Biochemist: The target is an anti-anti-sigma factor from Streptomycetaceae, possibly one domain of it. Its sequence: MSQVSFAVRRGGGGAGPVVLALTGDIDRDESVVLAEAAASVGEGDRDLRVDLSGVRFMDSSGLHFLVALRNEAEARGARFSLSGVRPQAARLVRLVGLEDFLGLPPETRSA
The starting binder is a nanobody: QVQLVESGGGLVQPGRSLRLSCAASGYTESFLLMAWYRQAPGKQRELVASINIVGKTNYADSVKGRFTISRDNGKNTVYLQMNSLKPEDTAVYYCNVLGTDYWGQGTQVTVSS

Predicted complex (target, then binder):
Amino acid sequence: MSQVSFAVRRGGGGAGPVVLALTGDIDRDESVVLAEAAASVGEGDRDLRVDLSGVRFMDSSGLHFLVALRNEAEARGARFSLSGVRPQAARLVRLVGLEDFLGLPPETRSA
Amino acid sequence: QVQLVESGGGLVQPGRSLRLSCAASGYTESFLLMAWYRQAPGKQRELVASINIVGKTNYADSVKGRFTISRDNGKNTVYLQMNSLKPEDTAVYYCNVLGTDYWGQGTQVTVSS
């Protein structure tokens, strides 16, 4: 069984972003689940928000996944955002310098 | 299997230039962060320069203004242009892709009269 799962929410009233919520640990072994998640949100005109509040650990394969989603959203004219990024994932994003590209909130902004 | 191959090292006089290349093979995705490190005899390996997937760069203070890191538009090849070389730049230069244990075998740069 995969160590990560996802849920897709398409806000009430048909407005607002599509939310992809991930739960669990993300590493190279989760490529199939991540591909399914990407396919579930890869179409349409709506903005994409990825909710990482359920993700305590992520390696570089998780970052590749986020970059791919951001690029795919931008290619179809949609905005990409992150929410709920936990400390370990945030450190990885900052280590590779992708905080502005992925829209990671500043360390001192908590609201 | 991923392989990294550094090239472009050599023996040069102070004030001259060299251009290092790092070619990655066996890697099907764009790298998130590629970096050049160097190690002089008896010293620890130190970061020289890095470039990420969106082109953002960082440099060690000792090389800022003299060295330029760049990447190929085609992916997975990174260059280090080293201008105004000094004897202190003498080292083996290595490239590395963050998130992997893949290191190249290194290329020797020697700056000497």
């Amino acid at each position: 069984m995969s160590q990560v799962s996802f849920a897709v929410r398409r806000g009430g009233g048909g407005a607002g972003p599509v939310v992809l919520a991930l739960t669990g640990d993300i590493d190279r072994d989760e490529s199939v689940v991540l591909a399914e998640a990407a396919a579930s949100v890869g179409e349409g005109d709506r903005d994409l928000r990825v909710d990482l509040s359920g993700v305590r650990f992520m390696d570089s394969s998780g970052l590749h996944f986020l970059v791919a989603l951001r690029n795919e959203a931008e290619a179809r004219g949609a905005r990409f955002s992150l929410s709920g990024v936990r400390p370990q994932a945030a450190r990885l994003v900052r280590l590779v310098g992708l905080e502005d590209f992925l829209g990671l909130p500043p360390e001192t902004r908590s609201a | 299997q991923v392989q990294l191959v550094e090239s472009g090292g050599g023996l040069v006089q102070p004030g001259r230039s060299l251009r290092l290349s790092c070619a990655a093979s066996g890697y099907t995705e764009s790298f998130l962060l590629m970096a050049w490190y160097r190690q002089a005899p008896g010293k620890q390996r130190e970061l020289v320069a890095s470039i990420n997937i969106v082109g953002k760069t960082n440099y060690a203070d000792s090389v800022k203004g003299r060295f330029t890191i760049s990447r190929d538009n085609g992916k997975n090849t990174v260059y280090l242009q080293m201008n105004s070389l000094k004897p202190e730049d003498t080292a083996v230069y290595y490239c590395n892709v963050l998130g992997t244990d893949y290191w190249g075998q290194g290329t020797q740069v020697t700056v000497s009269s």
I'm numbering residues sequentially along each chain. How does the starting design sit?

Structural biologist: It sits on two target helices and the turns beside them. In CDR1, the binder's Glu29 hydrogen-bonds to His64, Leu32 rests against Ser60, Leu63 and His64, and Leu33 lies on Val96. In CDR2, Asn52's side chain hydrogen-bonds to the backbone of Val96 and Gly97, Ile53 and Val54 cover the target's Leu98, with Val54 also reaching Phe101, and Lys56 forms a salt bridge with Glu99. In CDR3, the binder's own Leu98 meets Leu95. All of this, poses and binding alike, comes from a structure prediction model; no assay has measured any of it.

Biochemist: Round one changes three contact residues: Glu29 to Pro, Leu32 to Val and Asn52 to Asp. Glu29 and Asn52 supply hydrogen bonds, and Leu32 supplies greasy contact. Does the trio leave binding intact?

Structural biologist: No, it is predicted to impair binding. The model doesn't settle on a pose, so there are no new contacts to read. Val32 is smaller than Leu and may cover less of the greasy patch, but the three mutations can't be separated.

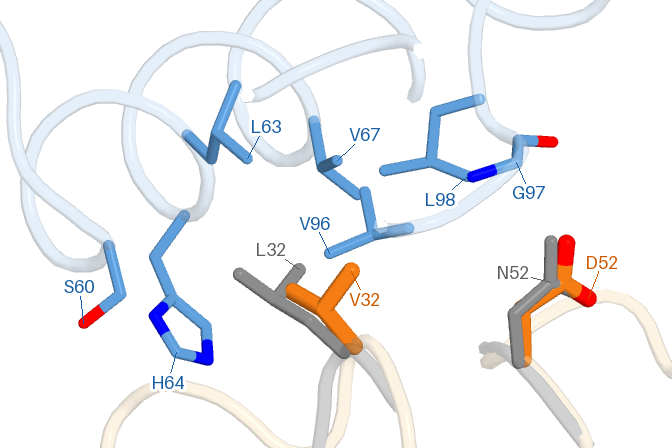
Leu32 to Val and Asn52 to Asp near target residues Ser60, Leu63, His64, Val96 and Leu98, with old side chains in gray, new ones in orange and the target in blue, the variant laid onto the earlier design's pose. Here and below, any dashes link polar atoms that lie close in one sampled model; the text counts only contacts that most of the models share.

Biochemist: The lead is still the starting design. Next come Tyr27 to Arg, Leu33 to Trp and Leu98 to Phe. Tyr27 only grazes His64, Leu33 lies on Val96, and the binder's Leu98 meets Leu95. Rate the set as a modification to binding.

Structural biologist: Harmful, most likely, according to the model. The variant's placement is too uncertain to list contacts. Trp33 is much bulkier than Leu and may not fit against Val96, though either of the other mutations could share the blame.

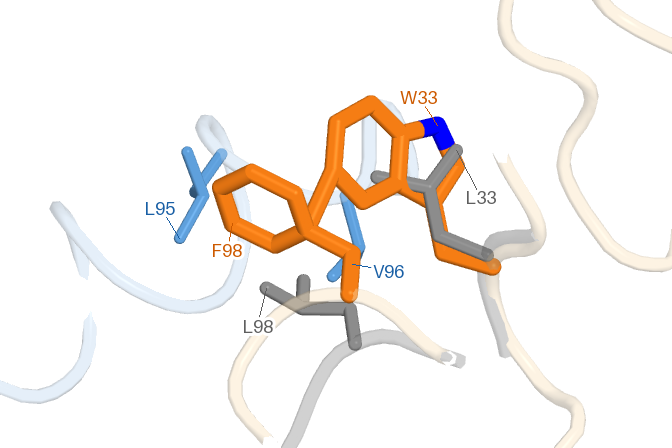
Leu98 to Phe and Leu33 to Trp, with target residues Leu95 and Val96, the variant laid onto the earlier design's pose.

Biochemist: From the same lead: Tyr27 to Glu, Ser30 to Ile and Lys56 to Tyr. Tyr27 and Ser30 both sit at the edge of His64, while Lys56 holds the salt bridge with Glu99. True or false: this variant binds the target less tightly than the current lead does.

Structural biologist: True, it is predicted to bind less tightly. Again, no dependable pose emerges. Tyr56 has no positive charge to pair with Glu99, which is a plausible part of the loss, but not an isolated one.

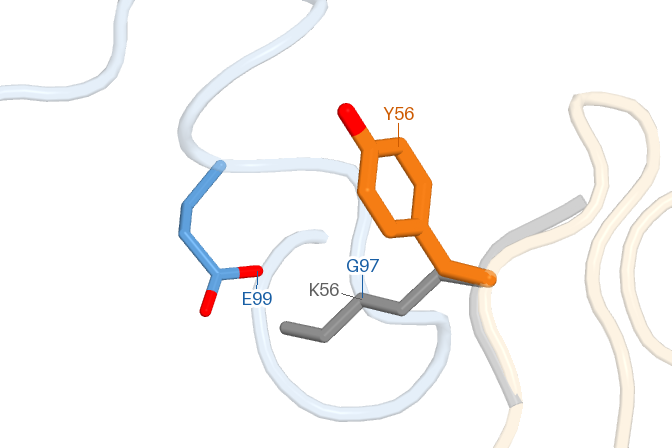
Lys56 to Tyr, with target residues Gly97 and Glu99, the variant laid onto the earlier design's pose.

Biochemist: Now three gentler swaps on the starting design: Ser30 to Asn, Leu33 to Val and Val54 to Ile. Ser30 is at the fringe of His64, Leu33 lies on Val96, and Val54 touches Leu98 and Phe101. Would the binder bind better or worse?

Structural biologist: Worse, apparently, in the model's estimate. The new arrangement can't be placed reliably. Val33 is shorter than Leu and may reach Val96 less well, but that is only one candidate among three.

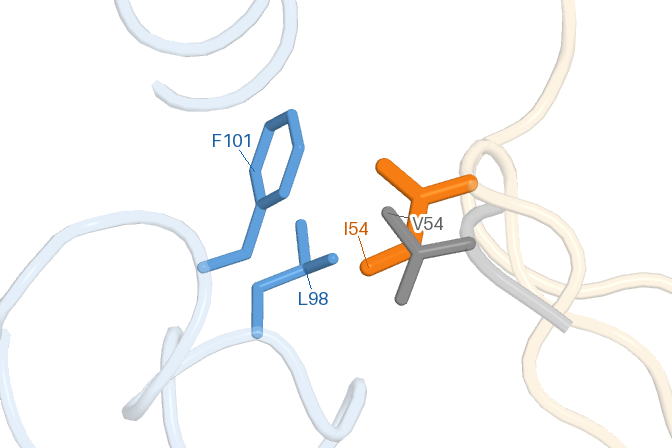
Val54 to Ile, with target residues Leu98 and Phe101.

Biochemist: The starting design still leads. This round has Thr28 to Gln, Ser30 to Phe and Thr100 to Ser. Thr28 and Thr100 have no lasting contact with the target, and Ser30 only skirts His64. Does the variant bind the target less well than the current lead?

Structural biologist: No, it is predicted to bind better, so all three mutations carry forward. Gln28 now rests against His64, Phe30 comes near Arg28 and Ser60, and the unchanged Glu29 gains contact with Ser60 and Ser61. Ser100 still touches nothing. Gln is longer than Thr, which may explain the new reach at 28, but the gain belongs to the set.

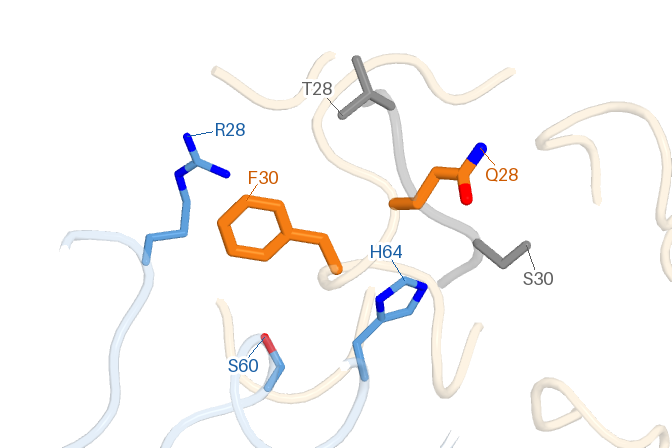
Ser30 to Phe and Thr28 to Gln, with target residues Arg28, Ser60 and His64, the old binder laid onto the new pose.

Biochemist: On that new lead, try Leu32 to Pro with Lys56 to Arg. Leu32 rests against Ser60, Leu63 and His64, and Lys56 pairs with Glu99. Does the pair leave binding intact?

Structural biologist: No, it impairs predicted binding, and by a large margin. The model has no trustworthy pose to offer. Arg56 keeps the positive charge, so the smaller, stiffer Pro32 is the likelier culprit, though that remains an inference.

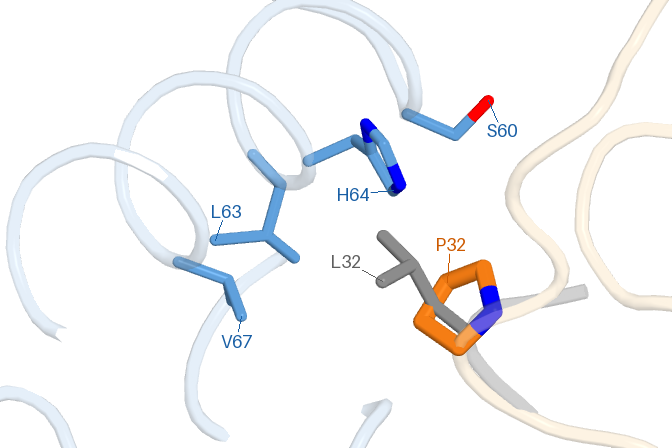
Leu32 to Pro, with target residues Ser60, Leu63, His64 and Val67, the variant laid onto the earlier design's pose.

Biochemist: Same lead, with Glu29 to Gly and Leu98 to Asn. Glu29 now forms a salt bridge with Arg28 and lies along Ser60, Ser61 and His64. The binder's Leu98 is merely close to Val96. Rate the pair as a modification to binding.

Structural biologist: Harmful, most likely, on the prediction. The variant's contacts can't be resolved. Gly29 has no side chain to cover that surface, which may matter, but Asn98 changes at the same time.

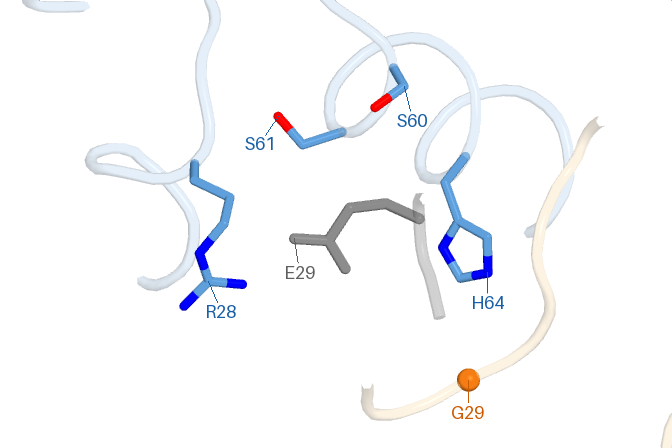
Glu29 to Gly, with target residues Arg28, Ser60, Ser61 and His64, the variant laid onto the earlier design's pose.

Biochemist: The lead is unchanged. Take Tyr27 to Phe, Leu32 to Tyr and Leu33 to Arg. Tyr27 rests against Arg28, Leu32 against Ser60, Leu63 and His64, and Leu33 against Val96. True or false: the variant binds less tightly than the current lead.

Structural biologist: True, it is predicted to bind far less tightly, with no settled pose. Arg33 puts a charge where a greasy side chain met Val96, a poor match on general grounds. The other two mutations may contribute.

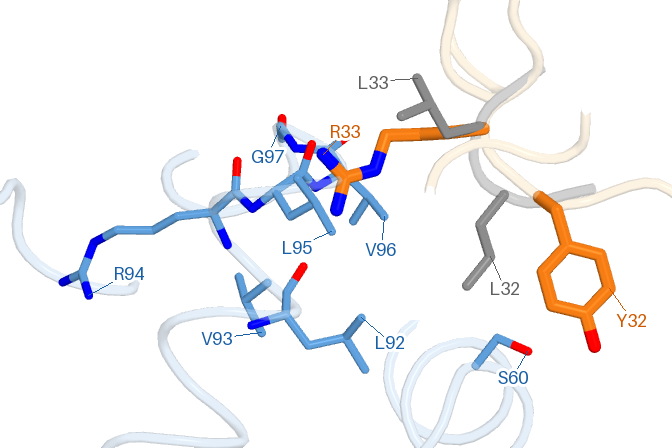
Leu32 to Tyr and Leu33 to Arg, with target residues including Ser60, Leu95, Val96 and Gly97, the variant laid onto the earlier design's pose.

Biochemist: Next, Gln28 goes back to Thr, while Leu32 and Leu33 both become Ile. Gln28 touches His64, and the two leucines hold the same contacts as before. Would the binder bind better or worse?

Structural biologist: Much worse, apparently, by the model's reckoning. It gives no firm position for the variant. Ile is as greasy as Leu and the same size, so the known contacts don't explain such a large drop.

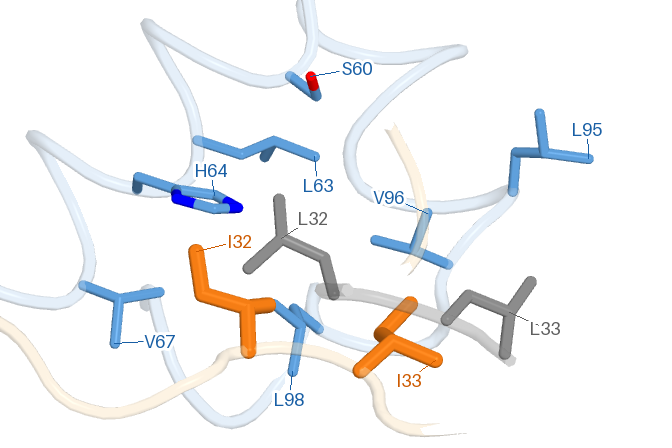
Leu32 to Ile and Leu33 to Ile, with target residues Ser60, Leu63, His64, Val96 and Leu98.

Biochemist: Still on that lead: Tyr27 to Trp, Leu32 to Arg and Asn52 to Gly. Tyr27 lies by Arg28, Leu32 covers Ser60, Leu63 and His64, and Asn52 hydrogen-bonds to the backbone of Val96 and Gly97. Does this variant bind less well?

Structural biologist: Yes, far less well, as predicted, and its pose is unclear. Gly52 has no side chain to make the hydrogen bond, a likely contributor among three.

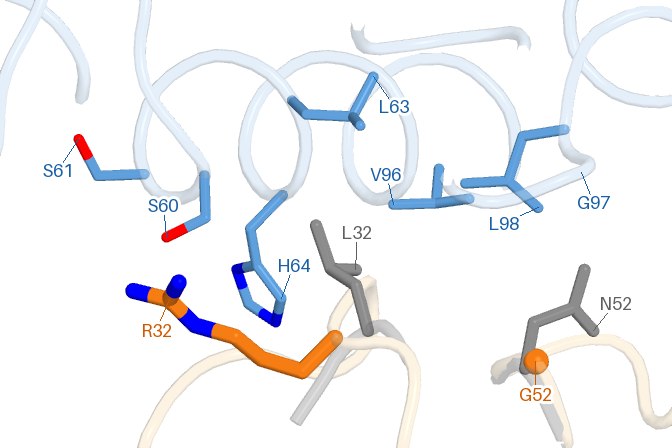
Leu32 to Arg and Asn52 to Gly, with target residues including Ser60, Leu63, His64, Val96 and Gly97, the variant laid onto the earlier design's pose.

Biochemist: Now Gln28 to Thr and Phe30 to Ser, both returning to the starting residues, plus Leu98 to Asn. Gln28 touches His64, Phe30 only approaches Arg28 and Ser60, and the binder's Leu98 is close to Val96. Is binding left intact?

Structural biologist: Yes, essentially untouched in the prediction, so the lead stays as it was. Thr28 loses its contact, but Ser30 makes a backbone hydrogen bond to Ser60 and touches His64. Asn98 hovers near Ser60, Leu95 and Val96. Leu32 adds Val96, while Glu29 gives up Ser61 and His64. Gains and losses may simply cancel.

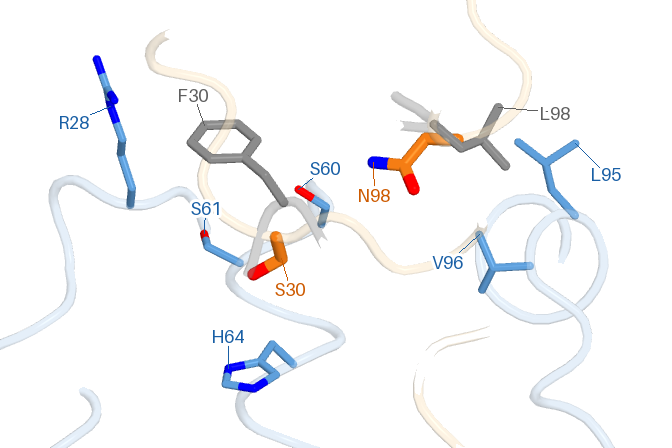
Phe30 to Ser and Leu98 to Asn, with target residues Arg28, Ser60, His64, Leu95 and Val96.

Biochemist: From the unchanged lead, Tyr27 to Asn and Phe30 to Arg. Tyr27 rests on Arg28, and Phe30 is near Arg28 and Ser60. Rate the pair.

Structural biologist: Neutral, most likely, so the prediction gives no reason to replace the lead. Asn27 keeps only a loose approach to Arg28, and Arg30 brings a like charge close to it. That should be unfavorable, and the contacts don't show what offsets it.

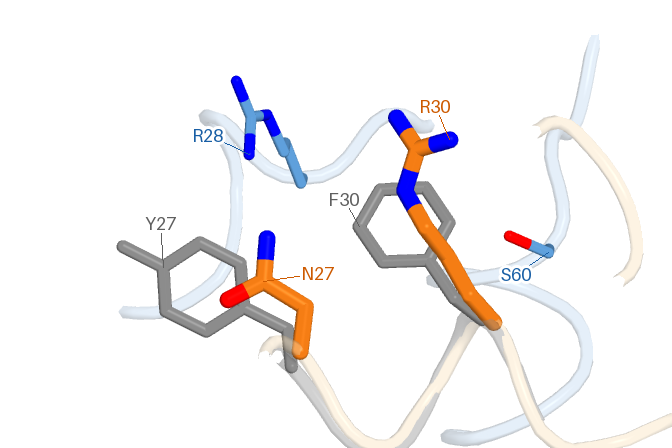
Phe30 to Arg and Tyr27 to Asn, with target residues Arg28 and Ser60.

Biochemist: Glu29 to Gln, Leu98 to Asn and Gly99 to Lys. Glu29 has its salt bridge with Arg28 and its contacts with Ser60, Ser61 and His64. The binder's Leu98 is near Val96, and Gly99 touches nothing. True or false: this variant binds less tightly than the current lead.

Structural biologist: False; it is predicted to bind far more tightly, and it becomes the lead. Gln29 loses the salt bridge and stays only near Ser60. However, Lys99 now lies against Leu95, Gln28 against Arg28, and Phe30 against Ser60 and Ser61. Lys99 provides a side chain where Gly had none, which may help. Asn98 brought no gain in two earlier combinations, but no round isolates any of the three.

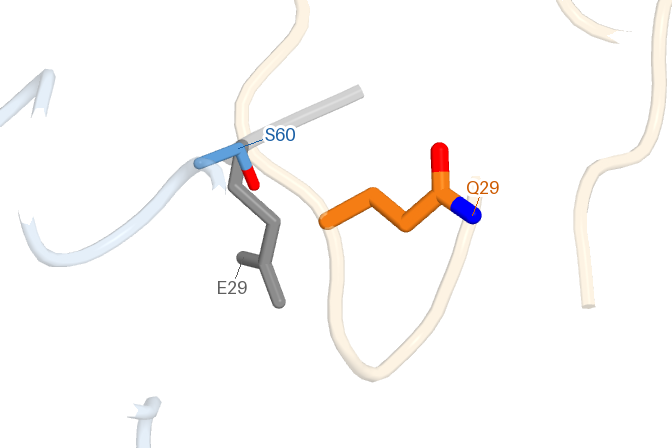
Glu29 to Gln, with target residue Ser60, the old binder laid onto the new pose.

Biochemist: On this lead, Phe31 to Ile and Leu32 to Ile. Phe31 has no steady contact, and Leu32 now touches Ser60, Leu63 and Val96. Better or worse?

Structural biologist: Better, by the model's estimate, and both mutations are kept. Ile32 reaches Leu63, His64, Val96 and the target's Leu98, while Ile31 still touches nothing. Val54 adds Val67, and Gln28 trades its side-chain contact for a backbone hydrogen bond to Arg28. Broader greasy contact around Ile32 is a reasonable explanation, though Ile31 came with it.

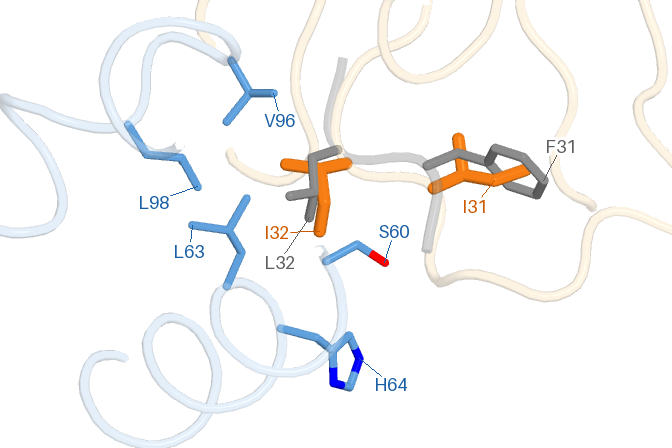
Leu32 to Ile and Phe31 to Ile, with target residues Ser60, Leu63, His64, Val96 and Leu98.

Biochemist: Now Phe30 to Ser and Ile32 back to Leu. Phe30 makes a backbone hydrogen bond to Ser60 and covers Ser60, Ser61 and His64. Ile32 covers Leu63, His64, Val96 and Leu98. Does the variant bind less well?

Structural biologist: Yes, less well, as modelled. Ser30 keeps the backbone hydrogen bond but loses Ser61. Leu32 regains Ser60 but loses the target's Leu98, which Ile53 picks up, and Val54 leaves Val67. Ser is much smaller than Phe, so reduced coverage at 30 may be part of it.

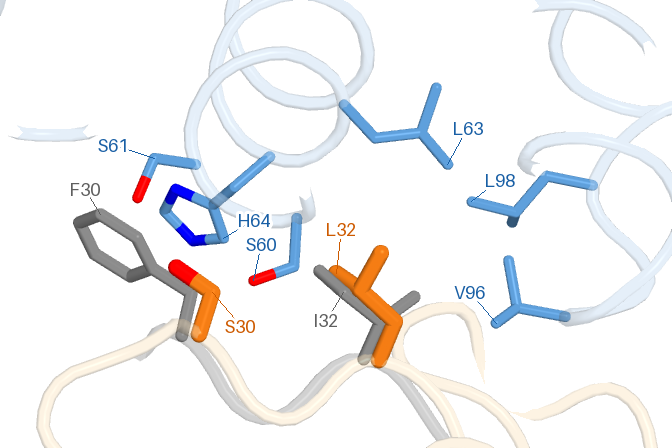
Ile32 to Leu and Phe30 to Ser, with target residues Ser60, Ser61, Leu63, His64, Val96 and Leu98.

Biochemist: With the lead unchanged, Leu33 to Ile, Asn52 to Tyr and Ile53 to Phe. Leu33 lies on Val96, Asn52 hydrogen-bonds to the backbone of Val96 and Gly97, and Ile53 touches Val67. Is binding left intact?

Structural biologist: No, predicted binding is badly impaired, and no pose can be trusted. Tyr52 is far bulkier than Asn and may not fit where the hydrogen bond was made, but the three mutations are entangled.

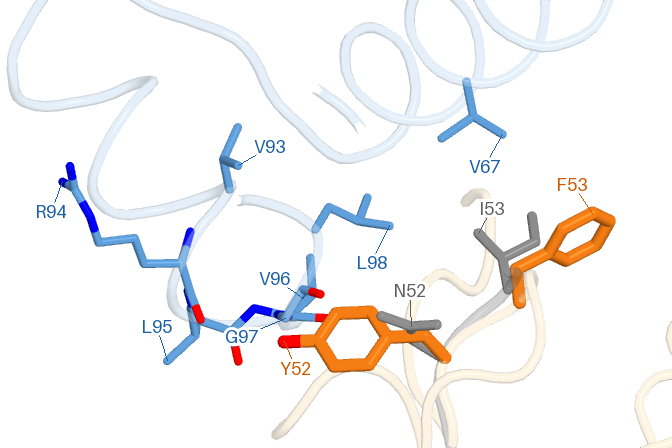
Ile53 to Phe and Asn52 to Tyr, with target residues including Val67, Leu95, Val96, Gly97 and Leu98, the variant laid onto the earlier design's pose.

Biochemist: Three returns to starting residues: Gln28 to Thr, Phe30 to Ser and Ile31 to Phe. Gln28 and Phe30 make backbone hydrogen bonds to Arg28 and Ser60, Phe30 also covers Ser60, Ser61 and His64, and Ile31 is free of the target. Rate the set.

Structural biologist: Harmful, most likely, and strongly so in the prediction. Thr28 and Phe31 make no steady contact, Ser30's backbone hydrogen bond moves to His64, Gln29 now touches His64, and Val54 loses Val67. Losing Phe30's broad coverage may hurt. Yet the swaps at 28 and 30 looked neutral on an earlier lead, so their cost seems to depend on the surroundings.

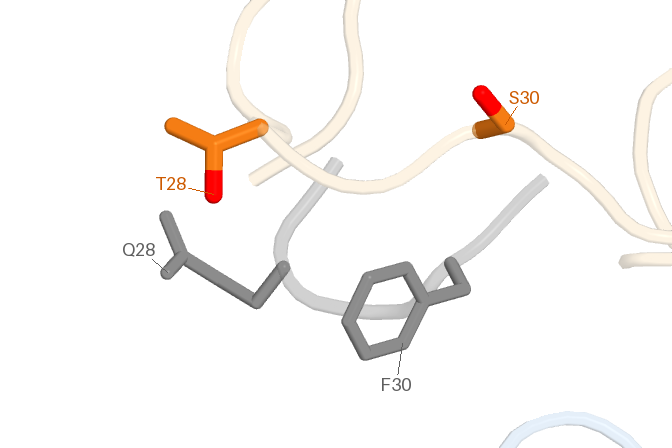
Phe30 to Ser and Gln28 to Thr, the old binder laid onto the new pose, with no target residue close enough to be drawn.

Biochemist: Phe30 to Gln, Ile32 to Tyr and Lys56 to Thr. Phe30 and Ile32 hold the contacts just described for the lead, and Lys56 pairs with Glu99. True or false: the variant binds less tightly.

Structural biologist: True, far less tightly, on the model's evidence, and its pose is unresolved. Thr56 has no charge to offer Glu99, a probable loss, though two other contact residues change with it.

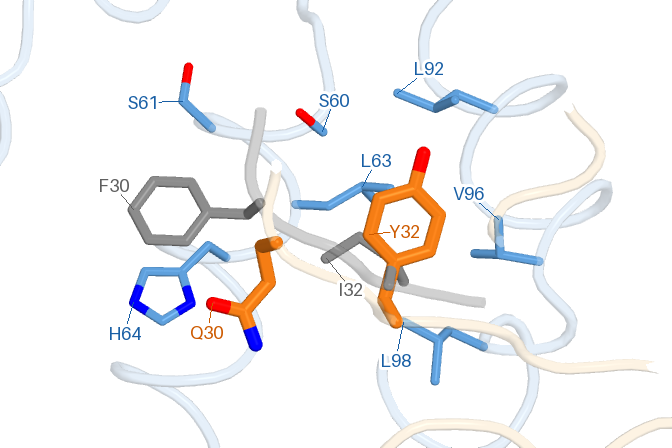
Ile32 to Tyr and Phe30 to Gln, with target residues including Ser60, Ser61, Leu63, His64, Val96 and Leu98.

Biochemist: Gln28 to Pro, Phe30 to Leu and Ile32 to Thr, again on the lead with Gln28's backbone hydrogen bond, Phe30's coverage and Ile32's greasy contacts. Better or worse?

Structural biologist: Much worse, apparently, as predicted, with no reliable pose. Thr32 is smaller and more polar than Ile, a poor match for Leu63, Val96 and Leu98, but the round can't single it out.

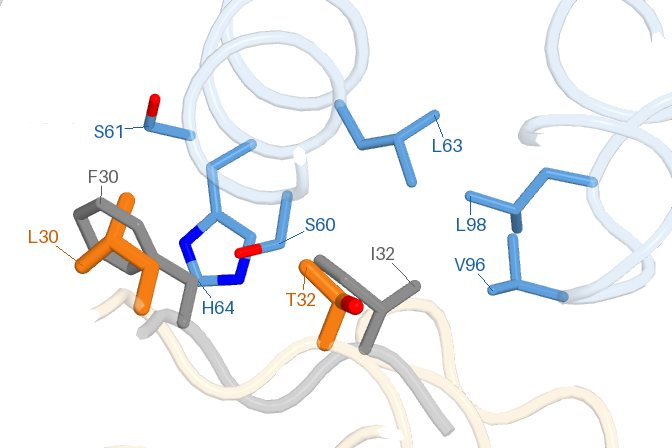
Phe30 to Leu and Ile32 to Thr, with target residues Ser60, Ser61, Leu63, His64, Val96 and Leu98.

Biochemist: So which design finishes best overall?

Structural biologist: The one that gained Ile31 and Ile32, on top of Gln28, Gln29, Phe30, Asn98, Lys99 and Ser100. It is predicted to bind far better than the starting design, in a confidently modelled pose. Its sequence: QVQLVESGGGLVQPGRSLRLSCAASGYQQFIILMAWYRQAPGKQRELVASINIVGKTNYADSVKGRFTISRDNGKNTVYLQMNSLKPEDTAVYYCNVNKSDYWGQGTQVTVSS

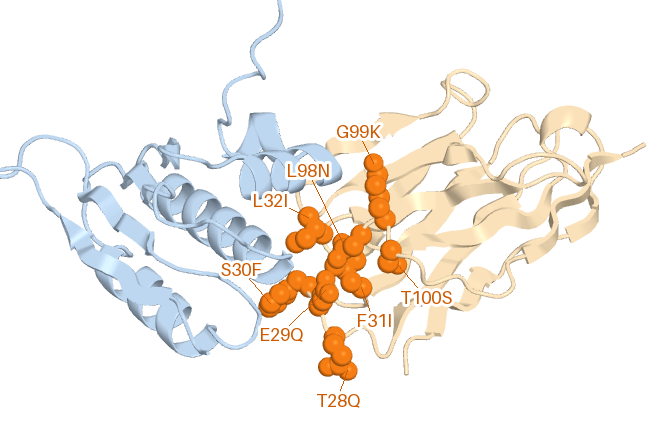
The whole final complex, with the target in pale blue, the binder in pale orange and the side chains that differ from the start as orange spheres.

Biochemist: What does this target want from a binder?

Structural biologist: The predictions favor a greasy center with polar anchors around it. At 32, they favor a mid-sized greasy side chain, Ile in the best design; Val, Pro, Tyr, Arg and Thr appear only in losing combinations. At 33, keep Leu against Val96, since Trp, Val, Arg and Ile all came with losses. Ile53 and Val54 complete the greasy surface over Val67, Leu98 and Phe101.

At 52, keep Asn for its hydrogen bond to the backbone of Val96 and Gly97; Asp, Gly and Tyr all appeared in losing sets. At 56, keep Lys opposite Glu99. Tyr and Thr drop the charge, and Arg was tried only alongside a disruptive-looking Pro.

Around the edge, Phe30 offers broad coverage of Ser60, Ser61 and His64, and Lys99 reaches Leu95. Gln28 suits the best design, though Thr28 and Ser30 were tolerated in one earlier setting. Glu29's salt bridge looks dispensable, since Gln29 was part of a large gain.

Avoid charge or extra bulk at 33, and small or polar side chains at 32. Because every round combined mutations, these are leanings for each position, not proven single effects.